The target was a rhodanese domain-containing protein from a flowering plant. Its binding site spanned helices, strands and loops, with hydrophobic patches among charged side chains.

Target sequence: MAGIIKPEDVVTVDVNVAKDLLASGSRYLDVRTAEEYNNGHVDNAVSVPYMFMTQQGRVKNPDFLPQVSLVCKREERLVVGCNIGGRAMKACVDLLNDGYQQVTRMGGGYTAWAESRQETNK

Starting 64-residue minibinder: DSAEEGERLMRAAYEIAELPEEEFIREVRRRFPRFFSDRVERILRRLHPHLHFEVMRQRGLRPQ

The binder's third helix lay against target F52, M53 and L70, while its first helix reached target R27 and V71. All structures and binding effects described here were computed and would need confirmation by experiment. Each mutant was compared with the parent sequence, the best design up to that point.

## Mutant 1

The predicted affinity of E7L/Y14V/R46E was far lower than that of the parent sequence. The mutations removed salt bridges from binder E7 and R46 to target R27 and D63, respectively, and Y14's hydrogen bond to target S47. No reliable complex emerged, but glutamate near D63 would plausibly be repelled.

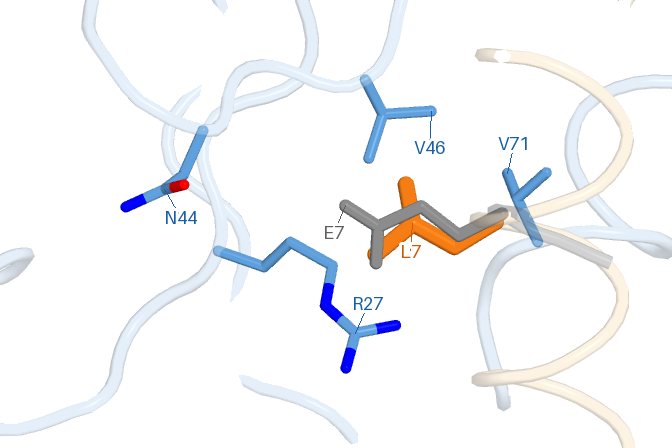
E7L, with the old side chain gray, the new one orange, and target R27, V46 and V71 blue. Throughout, dashed lines are the polar contacts of just the one model drawn; the text goes by what most predictions agree on, which may be fewer bonds.

## Mutant 2

E7D/F35V/H50K/F53Q was expected to bind far less tightly, and its placement was uncertain. Aspartate may have been too short to reach target R27, while the other mutations removed rings that had rested against target L70, F52 and M53.

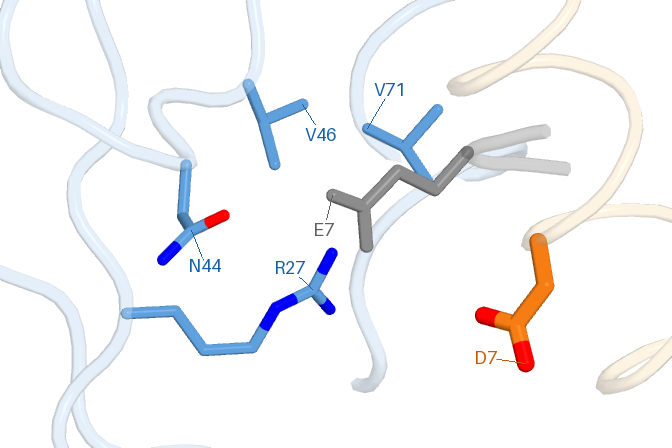
E7D superimposed on the parent pose, near target R27 and V46.

## Mutant 3

D1E/L47R/E54L was classed as strongly affinity-reducing in prediction. No binding mode was established. L47R put charge where leucine had met target F52, and E54L removed a carboxylate that had accepted backbone hydrogen bonds from target A34, E35 and M53; either could have been costly.

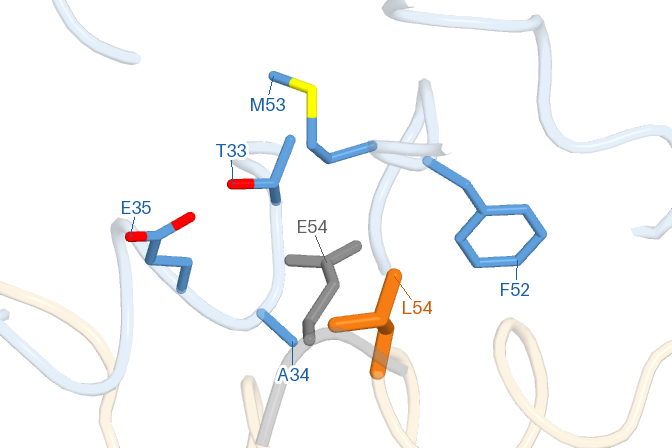
E54L overlaid on the parent pose beside target A34, E35 and M53.

## Mutant 4

For F35M/H50I/R57H, computed affinity was far lower. Binder F35 and H50 had touched target L70 and F52, and R57 had paired with target E35. Losing the rings may have spoiled the fit, although the new geometry remained unresolved.

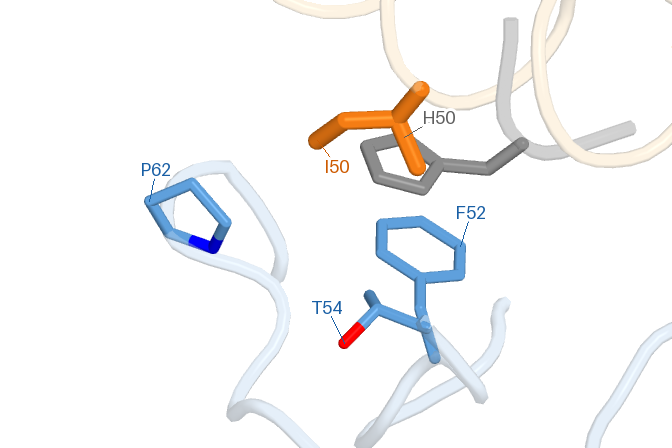
H50I with target F52, T54 and P62.

## Mutant 5

S2P/A3V/F53Y was predicted to bind much more weakly. Binder S2 had grazed target L70, A3 had met target K73, and F53 had covered target M53 through Q55. Proline may have disturbed the start of the first helix, but no dependable model showed this.

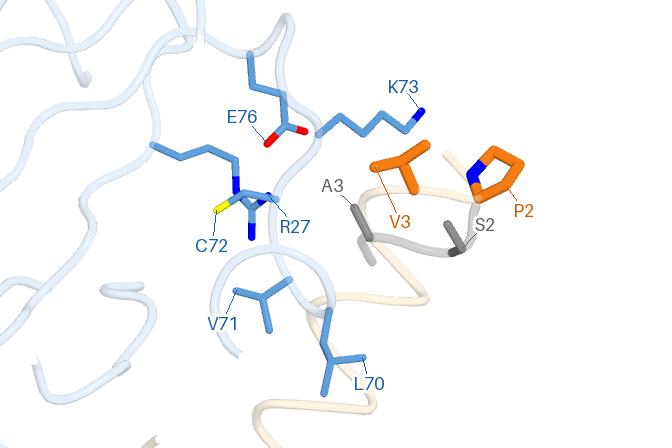
A3V and S2P placed on the parent pose near target L70, V71 and K73.

## Mutant 6

The prediction for E7M/V40M/R46V was strongly affinity-reducing. Binder V40 had only brushed target L70, whereas E7 and R46 had paired with target R27 and D63. The mutant could not be placed reliably, perhaps because neutral side chains could replace neither salt bridge.

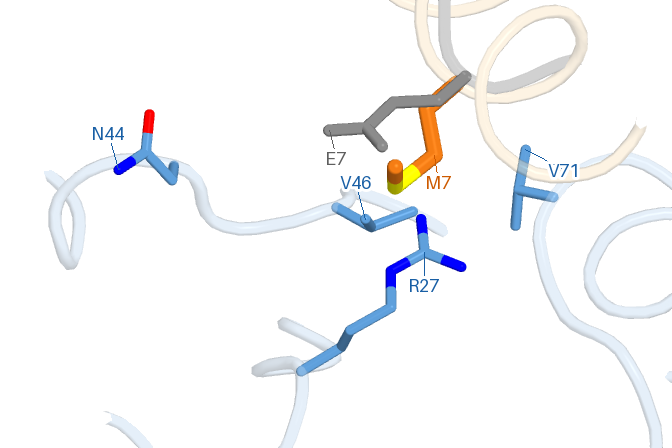
E7M superimposed on the parent pose near target R27 and V71.

## Mutant 7

The modelled affinity of D1N/F53V/V55N was lower, with no well-defined complex. D1N removed the charge facing target K73, and valine probably covered less of target M53 through Q55 than phenylalanine had. Binder V55 had scarcely reached target N38.

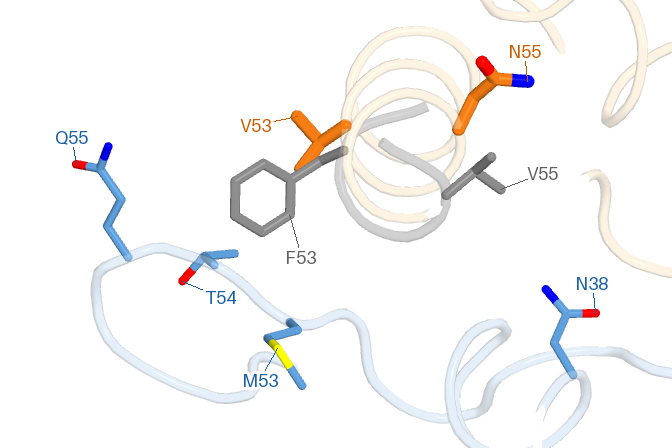
F53V and V55N with target N38, M53, T54 and Q55.

## Mutant 8

A3V/H50Y/R57H was expected to bind more tightly than the parent sequence, still the starting design, and replaced it. Binder V3 reached target V71 and C72 as well as K73. Y50 retained target F52 and extended to T54, V59 and P62, while binder L51 also settled against F52.

The broader packing apparently outweighed the loss of R57's salt bridge to target E35 and E54's hydrogen bond to target A34. No mutation could be credited alone; A3V and R57H had each appeared in an unfavorable combination.

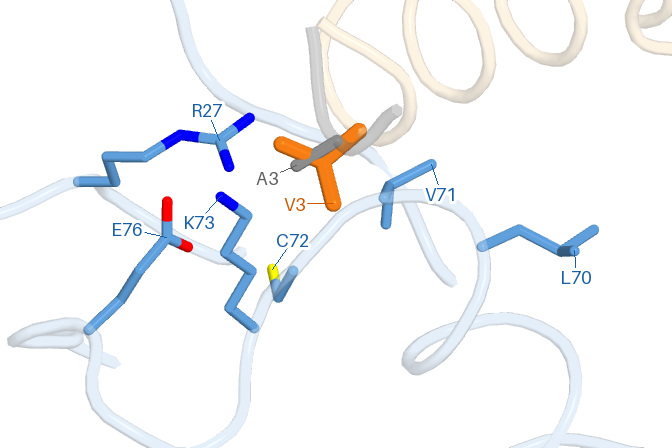
A3V beside target V71, C72 and K73.

## Mutant 9

V3A/R11N/F53Y was computed to be affinity-reducing. Alanine gave up valine's close fit against target V71 through K73, the likeliest cause. R11N lost only a glancing contact with target Y37, and binder Y53 kept phenylalanine's partners.

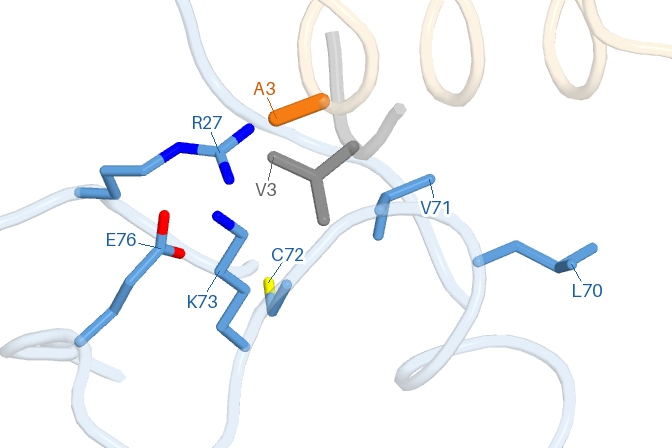
V3A beside target R27, V71, C72 and K73.

## Mutant 10

Predicted affinity fell sharply with E7W/I43R/F53T/E54S, and the binder's position was uncertain. Tryptophan could not form the salt bridge to target R27, and arginine brought charge to the nonpolar site at target P66 and L70. The shorter binder residues T53 and S54 probably engaged target M53 less well.

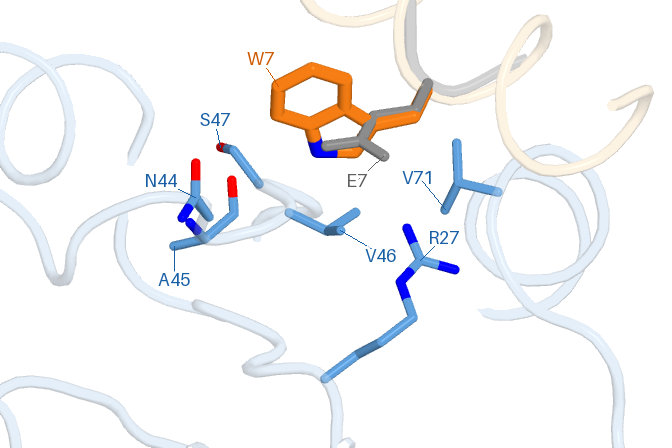
E7W overlaid on the parent pose near target R27, V46 and V71.

## Mutant 11

E18P/F53Y/R62I was predicted to bind more tightly and became the parent sequence. Binder Y53 covered target M53 through Q55 as before, and neither loop position, 18 or 62, made lasting target contact before or after. Elsewhere, binder Y14 and E54 regained hydrogen bonds to target S47 and A34, while M10 and L47 lost target Q67. Proline may have stiffened its loop, but the mutated residues' contacts did not explain the gain.

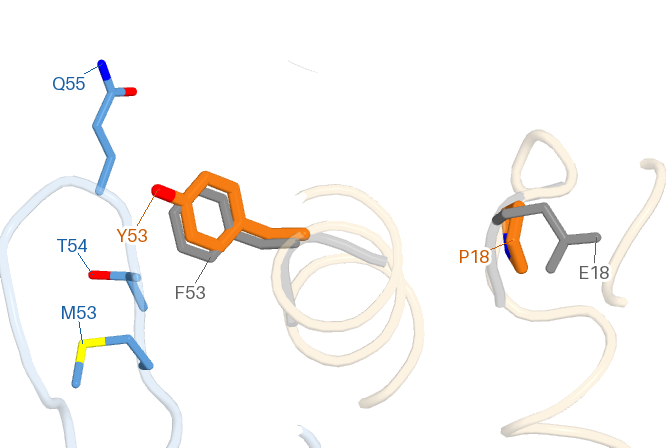
F53Y and E18P, with target M53, T54 and Q55.

## Mutant 12

In prediction, D1T/I43T/L47K was strongly affinity-reducing and yielded no trustworthy arrangement. Binder I43 and L47 had supplied hydrocarbon surface to target P66, L70 and F52, which probably suited threonine and lysine poorly. D1T also removed the charge paired with target K73.

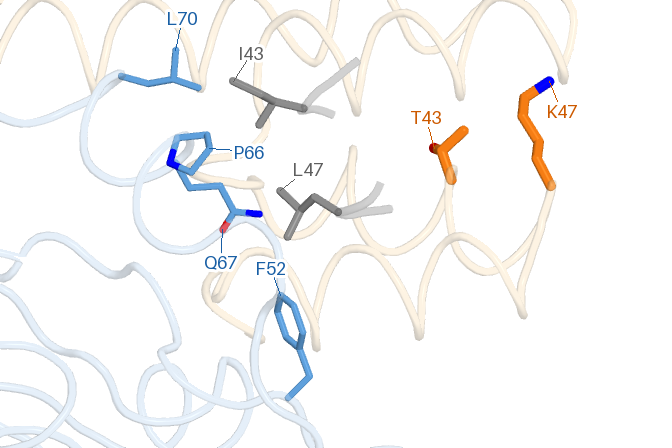
I43T and L47K placed on the parent pose against target F52, P66 and L70.

## Mutant 13

The computed affinity of R39G/V40Y/E54V was far lower, and its geometry was unsettled. Glycine removed the side chain hydrogen-bonded to target S69 and may have loosened the helix, while tyrosine added bulk near target L70. Valine could not reproduce binder E54's hydrogen bonds to the target backbone.

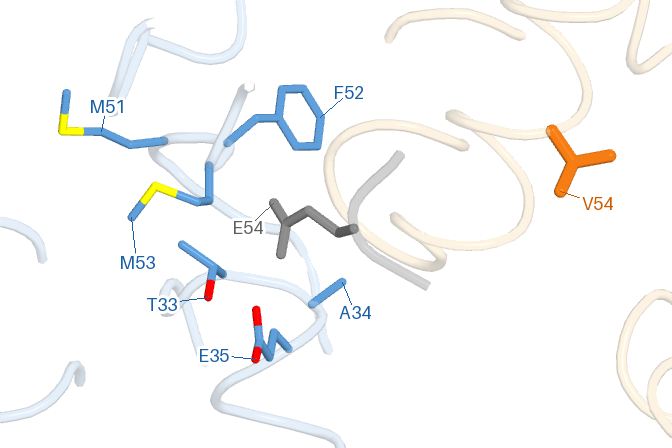
E54V superimposed on the parent pose beside target A34, E35 and M53.

## Mutant 14

D1Y/V3I/E7Y was expected to bind far less tightly. The salt bridges to target K73 and R27 disappeared. Binder I3 met R27 in place of target V71 through K73, Y7 moved to target N44, and F35 left target L70, suggesting that the larger side chains had displaced this end of the binder.

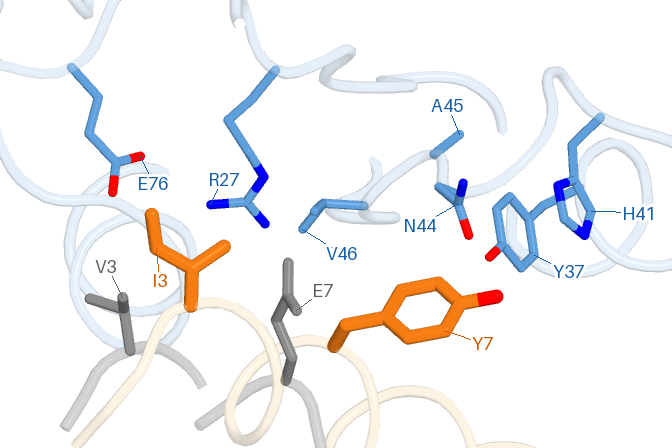
V3I and E7Y with target R27, N44 and V46.

## Mutant 15

V28L/H48F/V55A/H57R was predicted to be affinity-enhancing, and all four mutations were carried forward. Binder L28, F48 and A55 made no persistent target contact, and the restored R57 merely skimmed target E35 and M53. Binder Y14 switched its hydrogen bond from target S47 to Q67, M10 and L47 regained target Q67 and D63, and E54 lost its bond to target A34. The benefit may have been indirect, through packing within the binder.

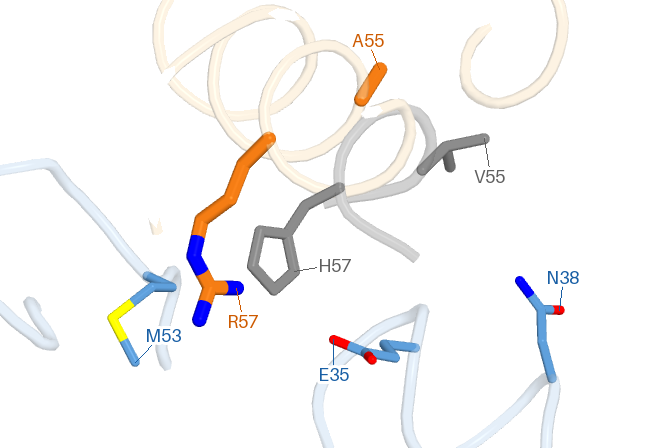
H57R and V55A near target E35, N38 and M53.

## Mutant 16

The modelled affinity of E7Q/Y53R/Q58K was far lower. Binder Q7 gained a hydrogen bond to the backbone of target V71 but lost the salt bridge to R27. R53 no longer lay against target M53, and K58 left target E35. Binder Y50 and E54 also lost target V59 and F52, respectively, suggesting a wider loosening.

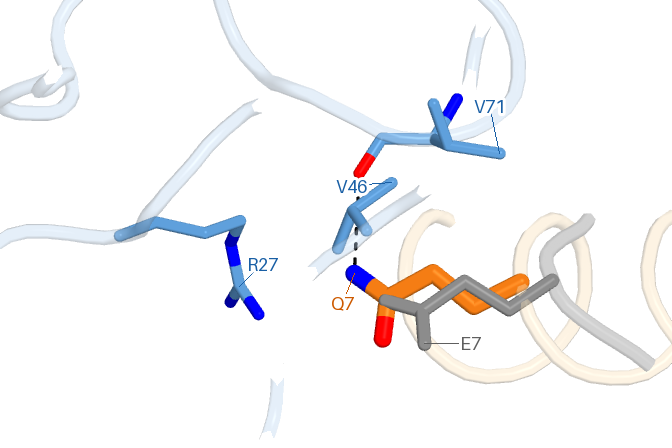
E7Q with target R27, V46 and V71.

## The resulting design

Mutant 15 was the best overall, with predicted binding far stronger than at the start.

Final sequence: DSVEEGERLMRAAYEIAPLPEEEFIRELRRRFPRFFSDRVERILRRLFPYLHYEAMRQRGLIPQ

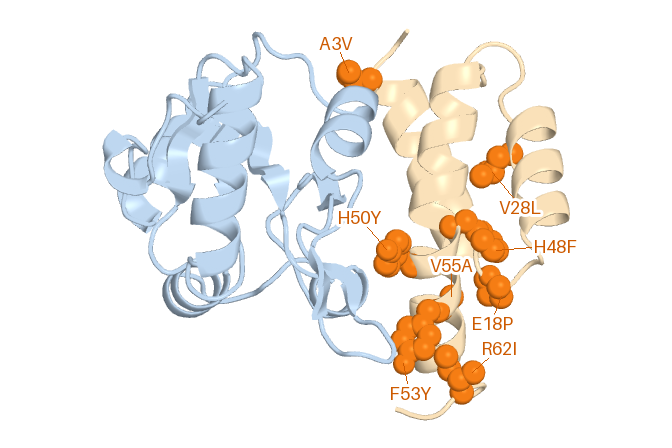
The final complex, with the target pale blue, the binder pale orange and side chains differing from the start as orange spheres.

Because mutations always came in groups, preferences at single positions remained inferences. The predictions favored a hydrophobic face on the binder's third helix: aliphatic I43 against target P66 and L70, L47 and L51 against target F52, and aromatic Y50 and Y53 across target F52 through Q55. Nearer the amino terminus, they favored valine at binder position 3, fitted against target V71 through K73.

Around this packing, the favored design kept specific polar partners: binder E7 with target R27, R46 with target D63, and E54 with the backbone of target M53. Every mutant that replaced one of these binder residues was predicted to bind far more weakly, whereas the salt bridge to target E35 appeared dispensable. The predictions argued against breaking those three pairings, putting polar or charged side chains at binder positions 43 and 47, or removing the rings at 50 and 53.